Reading a nanobody interface on the cyclin-dependent kinases regulatory subunit

The target, a eukaryotic cyclin-dependent kinases regulatory subunit: MSHKQIYYSDKYDDKEFEYRHVMLPKDIAKLVPKTHLMSESEWRNLGVQQSQGWVHYMIHEPEPHILLFRRPLPKKPKK

The starting nanobody: QVQLVESGGGSAQPGGSLRLSCAVSGSSILTAIIGWFRQAPGKQRELVARISGFGDVINYADSVKGRFTISRDNGWNTVYLQSNSLKPEDSAVYYCNVYPLFKSLPGNGQYWGQGTQVTVSS

Co-folded model of the target and the binder:
Amino acid sequence: MSHKQIYYSDKYDDKEFEYRHVMLPKDIAKLVPKTHLMSESEWRNLGVQQSQGWVHYMIHEPEPHILLFRRPLPKKPKK
Amino acid sequence: QVQLVESGGGSAQPGGSLRLSCAVSGSSILTAIIGWFRQAPGKQRELVARISGFGDVINYADSVKGRFTISRDNGWNTVYLQSNSLKPEDSAVYYCNVYPLFKSLPGNGQYWGQGTQVTVSS
């Protein structure tokens, strides 16, 4: 049974990047291109709502309904 | 339904190596963070290493950096901890943990294995 909504994972980070993943319902997932990584406008057109700076950085072929995002870590607080 | 089975523990001499394995069945590790934790007698369980199901190494405890390496298999169902340059202080029961990235999904919970003993002679 397909889910009817978009799910957003908890964030995690390594030394360089912050990561967030997004699970699409099956009907939206059919619209995900298999040949290129999506631009910001492309994944926003699918209904993904998140702050700016997230990059669709990898396609995981066995689970194409899961979009993999990362962005550079924010600078440490100055104050 | 979901099962985590640790293996690869045993006895080692100081400076020796062991490779621990965590096999996950009944679920995929791809939507999770997989962690190795350890607990020595009389001490609190402590984090050793974490990796995402997509292969991004997240962190190591300071006490194991440079000696331990966390990795996963190509089949996306097993996570390894290569434990080199073992010290007596590494003696503990080692536990595998699956932490779900999508907590709101039905049936998506945190799981622990039964543990595997590592004993490094002093």

The target site combines strand residues, including Tyr19, His21, Met23, Ile66 and Leu68, with loops carrying Tyr7 to Asp10, Tyr12 to Lys15, Tyr57, Met58 and His60. The structures and all effects on binding come from computation, not experiment. Numbering runs sequentially along each chain rather than by an antibody scheme. Each round makes swaps in the incumbent, the best binder so far.

Round 1. Does T31F+F54D+Y99L give better affinity than the starting design? Prediction: no, much poorer affinity. Binder Phe54, in CDR2, lies against target His21, His60 and Leu68, while binder Thr31 and Tyr99 only graze the site. The variant finds no reliable pose. A charge replacing that ring may be costly, but the swaps cannot be separated.

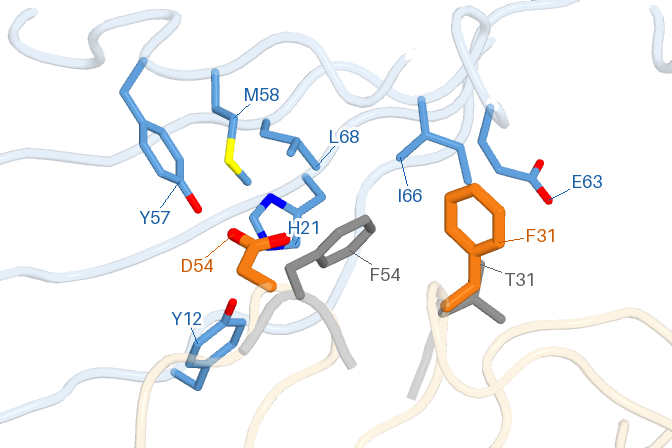
F54D and T31F overlaid on the earlier pose near target His21, Ile66 and Leu68, with old side chains gray, new ones orange and target residues blue. Only one of the repeated predictions is pictured each time, with dashes for its possible hydrogen bonds; a bond that most other predictions lack is treated as absent in the text.

Round 2. Does L30I+F54L+K103M improve binding? Prediction: no, a large regression, with no dependable placement. Binder Leu30, in CDR1, rests on target His60 and Glu63, and binder Lys103, in CDR3, forms a salt bridge with target Asp10. Methionine cannot pair charges, though either hydrophobic reshaping could also matter.

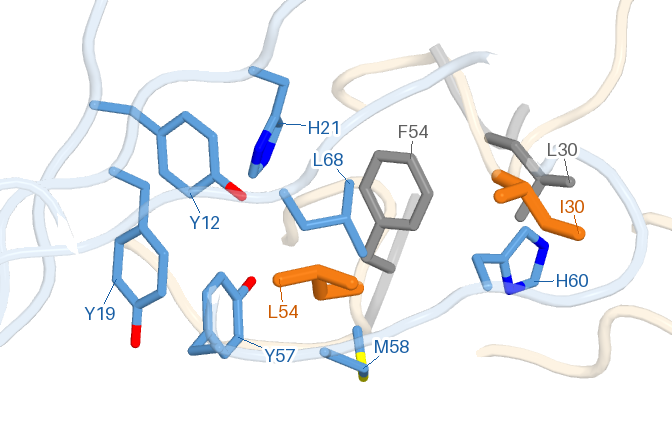
F54L and L30I overlaid on the earlier pose near target His21, His60 and Leu68.

Round 3. Is the L30A variant a tighter or a looser binder than the incumbent? Prediction: far looser. This swap alone leaves the pose uncertain. Alanine is probably too short to reach target His60 and Glu63 as leucine does.

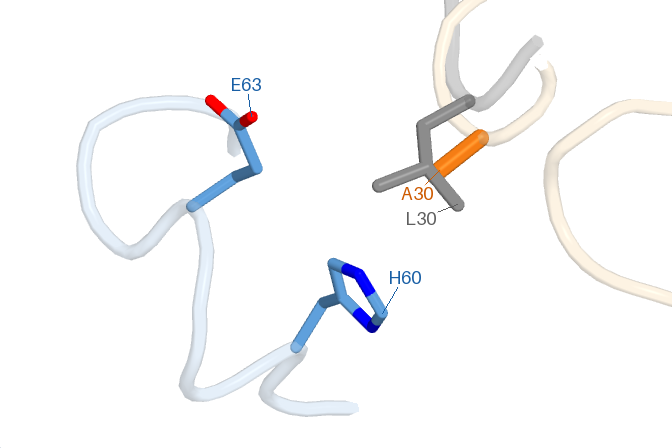
L30A overlaid on the earlier pose beside target His60 and Glu63.

Round 4. Does binding rise after T31V+I33F+S104W? Prediction: no, it falls sharply. Binder Ile33 sits on target Tyr12, and binder Ser104 just brushes target Tyr7. The added aromatic rings may crowd these spots, but no trustworthy pose emerges to show it.

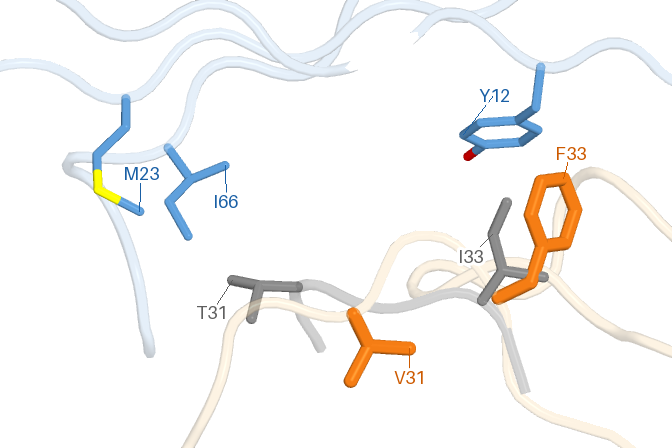
T31V and I33F overlaid on the earlier pose near target Tyr12, Met23 and Ile66.

Round 5. Does G55P give better affinity than the incumbent? Prediction: yes, better affinity. Binder Gly55, in CDR2, makes no lasting contact, whereas proline nestles against target Tyr57 and Met58. Binder Phe54 leaves target His21, while binder Leu30 gains a backbone hydrogen bond to that histidine and packs against it and target Ile66. Proline plausibly both stiffens the loop and adds nonpolar surface. This variant becomes the incumbent.

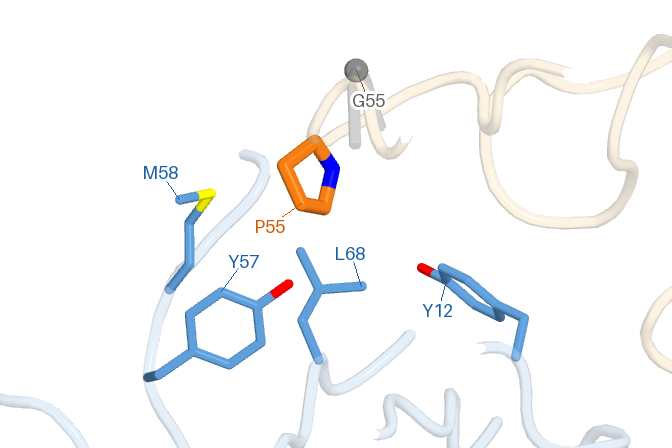
G55P with target Tyr12, Tyr57, Met58 and Leu68.

Round 6. Does L30V+V57L improve binding? Prediction: no, a large regression. The shorter Val30 keeps its hydrogen bond and its contact with target His60, but loses packing on target His21, Ile66 and Leu68. Binder Val57 touches target Tyr12, Asp14 and Tyr19; leucine misses Tyr19. New contacts elsewhere apparently fail to compensate.

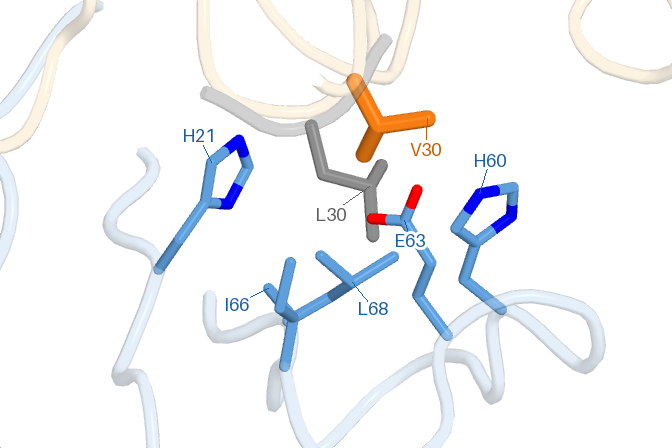
L30V with target His21, His60, Ile66 and Leu68.

Round 7. Is I29A+F102A tighter or looser than the incumbent? Prediction: far looser, with no settled pose. Binder Phe102, in CDR3, spreads across target Tyr7, Tyr8, Ser9, His21, Val22 and Met23. Removing its ring is the likelier cause, although binder Ile29, which leans on target His60, shrinks too.

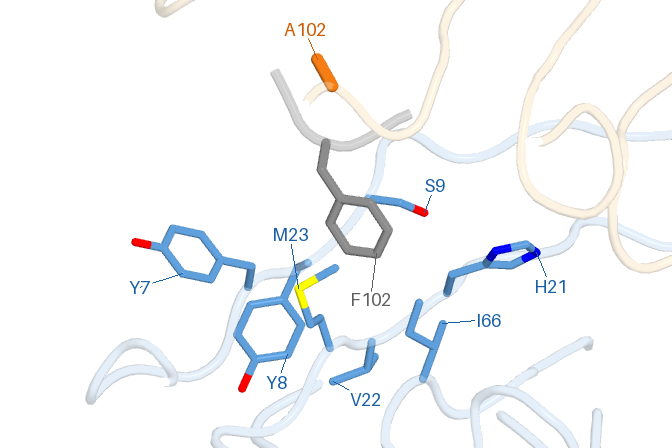
F102A overlaid on the earlier pose among target Tyr7, Tyr8, His21 and Met23.

Round 8. Does binding rise after T31I+P55F+V57T? Prediction: no, it falls steeply, and the binder cannot be placed reliably. Phenylalanine gives up proline's backbone restraint beside target Tyr57 and Met58. Threonine keeps valine's shape but brings a hydroxyl to a spot flanked by target Tyr12 and Tyr19. Either could hurt, as could Ile31.

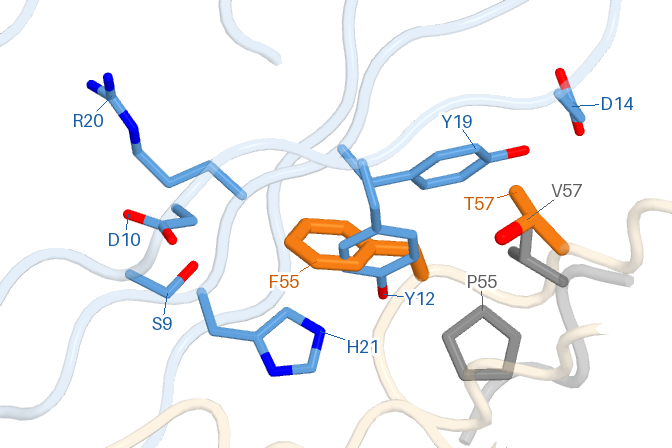
P55F and V57T overlaid on the earlier pose near target Tyr12, Asp14 and Tyr19.

Round 9. Does T31L+V57Y give better affinity than the incumbent? Prediction: no, much poorer affinity. Binder Leu31 makes firmer contact with target Ile66 than threonine does. The binder's new Tyr57, however, trades target Tyr12 and Tyr19 for Asp13, keeping Asp14. Its ring may be too large for valine's niche.

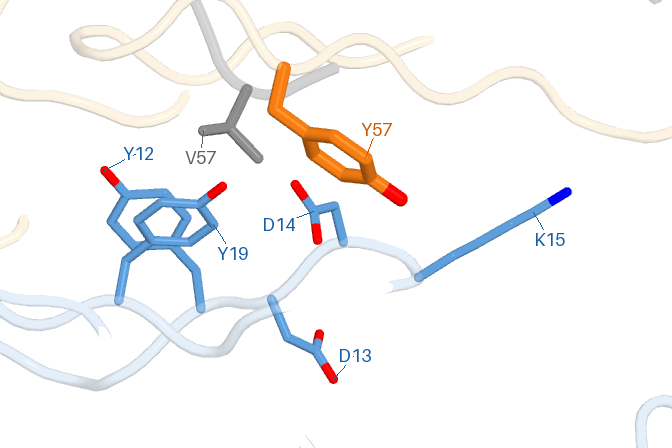
V57Y with target Tyr12, Asp13, Asp14 and Tyr19.

Round 10. Does I29V+V57I+L101V improve binding? Prediction: no, a regression. Binder Leu101 makes a backbone-to-backbone hydrogen bond with target Asp10 and covers target Tyr12; valine loses the bond and only skims the surface. Binder Val29 draws back from target His60, and binder Ile57 swaps target Asp14 and Tyr19 for Asp13. Each loss may contribute.

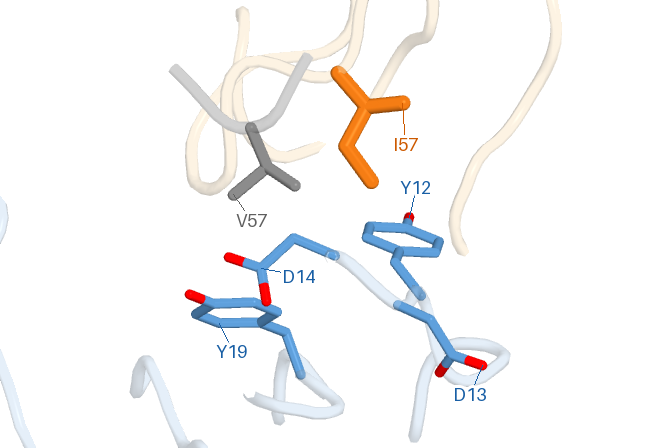
V57I with target Tyr12, Asp13, Asp14 and Tyr19.

Round 11. Is T31L+S52A+F54M tighter or looser than the incumbent? Prediction: tighter. Binder Met54 keeps phenylalanine's contacts with target Met58 and His60, reaches target Leu68, and adds a backbone hydrogen bond to target Tyr57. A flexible chain may fit better here, though no swap is tested alone. Binder Ala52 stays on target Tyr12, and Leu31 remains at the margin. All three carry forward, which points to V57Y as the likelier problem in round 9.

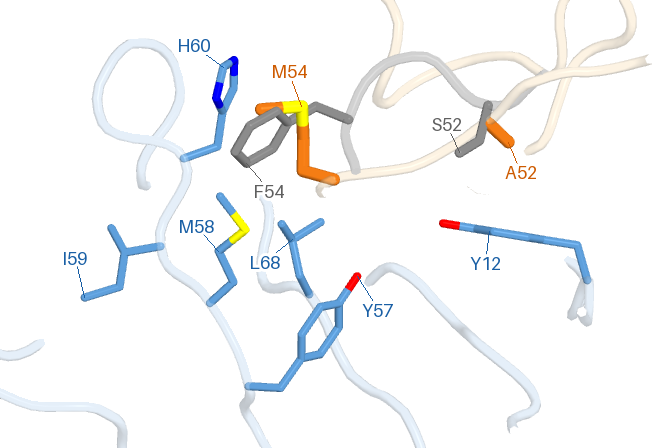
F54M and S52A with target Tyr12, Tyr57, Met58, His60 and Leu68.

Round 12. Does binding rise after S104A+N108S? Prediction: yes, it rises. In CDR3, Ala104 settles against target Tyr7, which serine only brushes, while position 108 stays clear of the target. A methyl group may suit the aromatic ring, but the credit belongs to the pair. Both swaps are kept, despite a lost salt bridge between binder Arg50 and target Asp13.

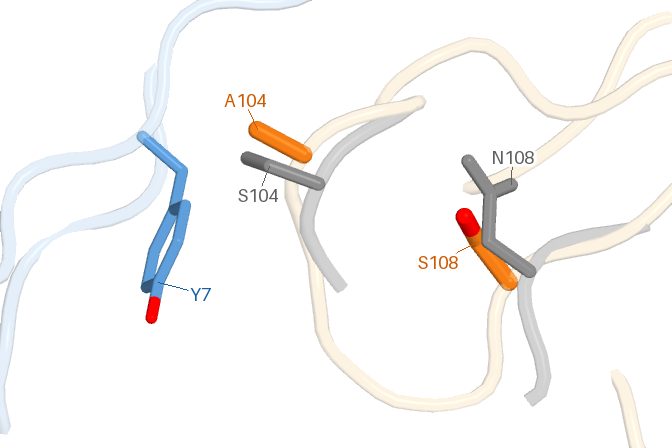
S104A and N108S with target Tyr7.

Round 13. Does G53N+M54E+L101K give better affinity than the incumbent? Prediction: no, much poorer affinity, and no convincing pose. Charges replace binder Met54, against target Met58, and binder Leu101, against target Tyr12. Shielding them from water is probably expensive, and asparagine may not fit where Gly53 skirts target Tyr12 and His21.

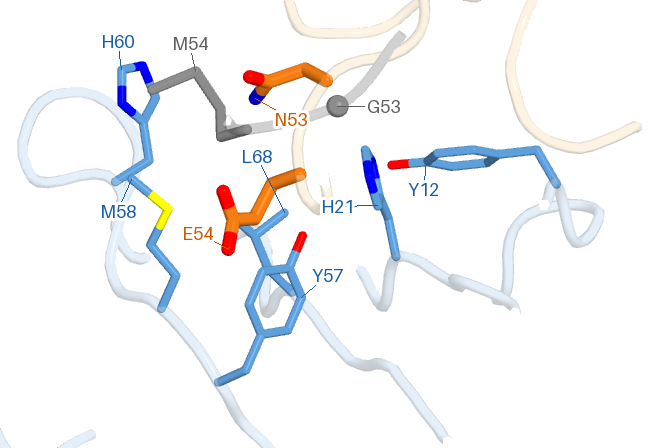
M54E and G53N overlaid on the earlier pose near target Tyr12, His21, Met58 and His60.

Round 14. Does I34V improve binding? Prediction: no, a large regression. Neither residue makes steady contact with the target, so the effect seems indirect, perhaps a shift of CDR1. Binder Ser28 loses its hydrogen bond to target Glu63, and binder Leu30 loses its bond and packing with target His21. Binder Leu31 and Pro55 gain some packing, apparently too little.

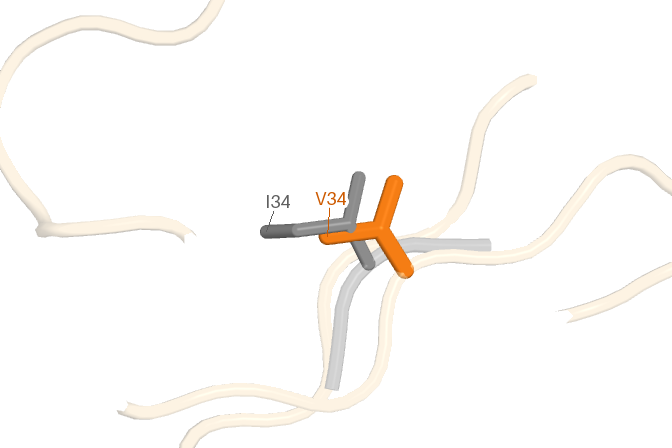
I34V, with no target residue near enough to draw.

Round 15. Is M54L+A104S tighter or looser than the incumbent? Prediction: neither; affinity is about equal. Binder Leu54 keeps the backbone bond to target Tyr57 and packs on target His60 and Leu68 instead of Met58. Binder Ser104 now touches target Tyr7 too, and the Arg50 salt bridge returns. Both positions seem to allow some latitude, unless the effects cancel. The incumbent stays.

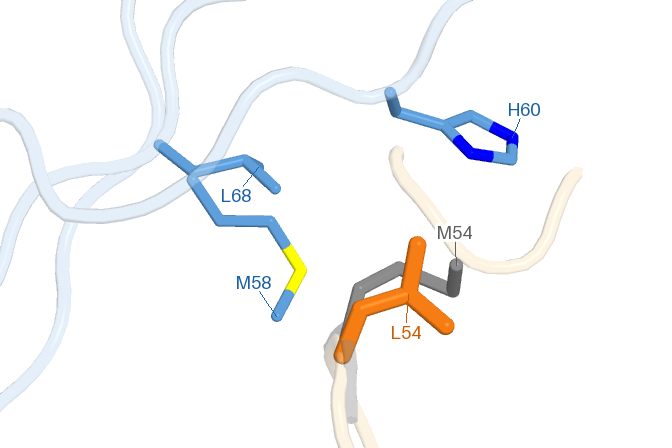
M54L with target Met58, His60 and Leu68.

Round 16. Does binding rise after N59E+F102L? Prediction: no, it falls sharply, leaving the pose in doubt. Binder Asn59 hydrogen-bonds to the backbone of target Asp13, and glutamate would bring negative charge to that acidic loop. Leucine at 102 lacks the broad ring that spans target Tyr7 and Met23. Either could explain the drop.

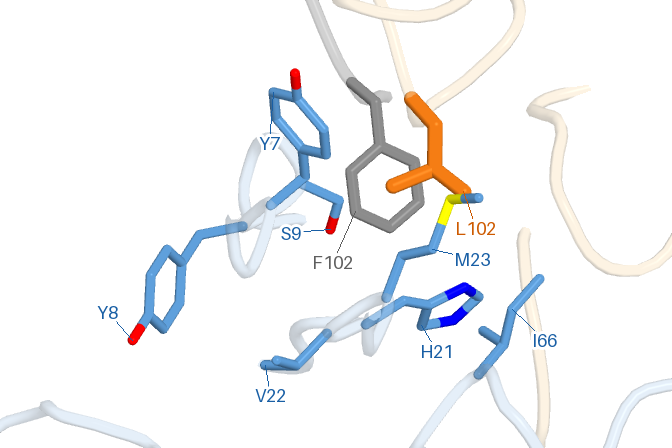
F102L with target Tyr7, Tyr8, His21 and Met23.

Round 17. Does I34V+M54I+D56G give better affinity than the incumbent? Prediction: yes, better affinity. Binder Ile54 packs on target His21, His60 and Leu68, and its backbone bond goes to His21 rather than target Tyr57. The CDR1 contacts lost in round 14 vanish again, so Ile54 may be taking over His21 from binder Leu30. Neither Asp56 nor Gly56 holds the target here, though glycine could let CDR2 adjust. Binder Pro55 meets target Tyr12, and binder Arg50 regains its salt bridge. All three swaps are kept, including one that fares badly alone.

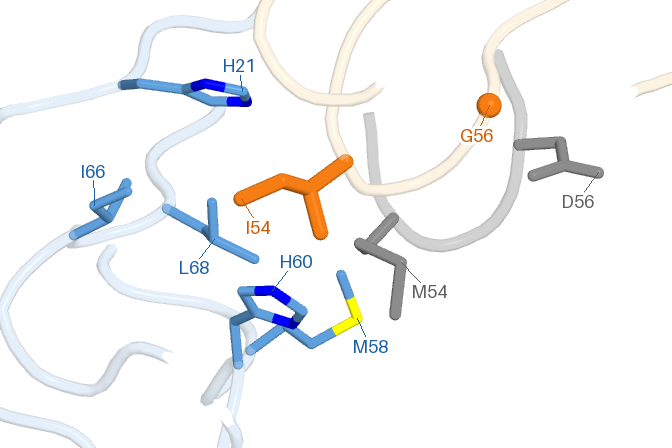
M54I and D56G with target His21, His60, Ile66 and Leu68.

Round 18. Does K103P improve binding? Prediction: no; binding is about the same. Binder Lys103 now packs on target Asp10 without a salt bridge, so its charge may matter little. Proline keeps that contact and adds target Ser9, while binder Leu101 loses its packing on Asp10. Lysine stays.

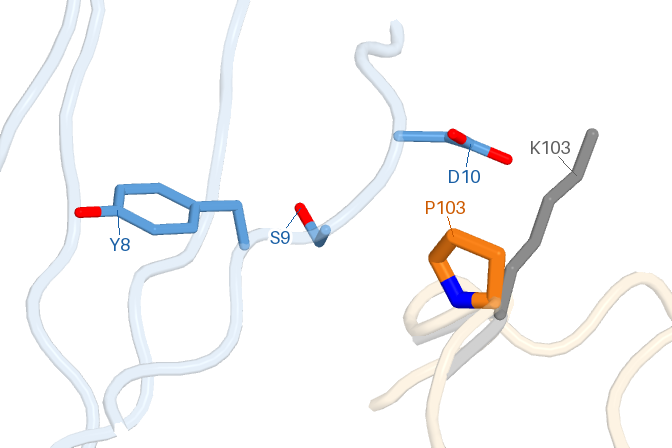
K103P with target Tyr8, Ser9 and Asp10.

Round 19. Is I33V+L101Y tighter or looser than the incumbent? Prediction: far looser, with no reliable pose. Binder Ile33 by now only grazes target Tyr12, whereas binder Leu101 packs on it and bonds to the backbone of target Asp10. Tyrosine's bulk may disturb that fit, though an indirect effect of Val33 remains possible.

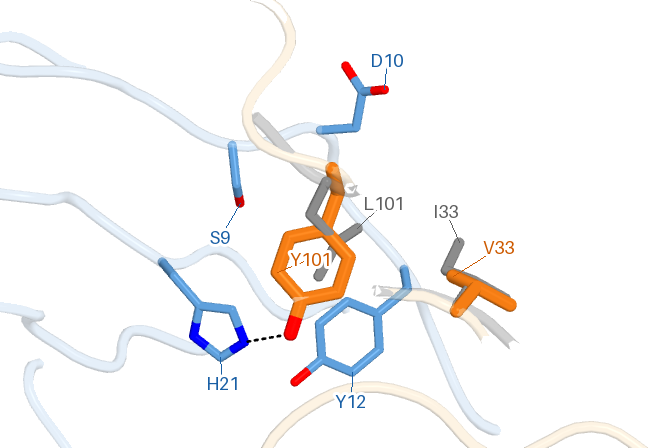
L101Y and I33V overlaid on the earlier pose near target Ser9, Asp10, Tyr12 and His21.

The best design is that of round 17, carrying T31L+I34V+S52A+F54I+G55P+D56G+S104A+N108S. It has a confidently modelled interface and is predicted to bind far better than the start.

Its sequence: QVQLVESGGGSAQPGGSLRLSCAVSGSSILLAIVGWFRQAPGKQRELVARIAGIPGVINYADSVKGRFTISRDNGWNTVYLQSNSLKPEDSAVYYCNVYPLFKALPGSGQYWGQGTQVTVSS

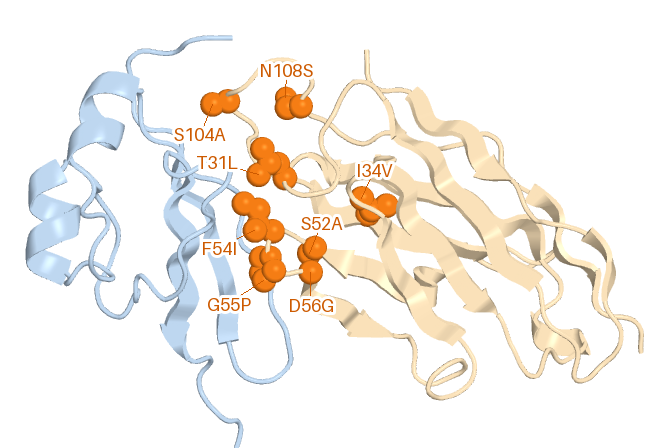
The final complex, with the target pale blue, the binder pale orange and side chains that differ from the start as orange spheres.

For this target, the predictions favor nonpolar packing from CDR2 and CDR3. In CDR2, that means an aliphatic residue at 54 against target His21, His60 and Leu68, proline at 55, and compact Ala52 and Val57 against target Tyr12. In CDR3, they favor Leu101 bonded to the backbone of target Asp10, the Phe102 ring across target Tyr7 and Met23, and a small residue at 104, with Leu105 alongside. Binder Arg50 and Tyr99 supply polar partners for target Asp13 and Asp10, and binder Leu31 covers target Ile66.

The predictions discourage shortening binder Leu30. They also weigh against charges at 54 or 101, replacing Val57 or Leu101, and shrinking Phe102, although these changes appear only in combinations. Finally, they favor judging each swap with its companions, since even position 34, which makes no steady contact, can change how the binder meets the target.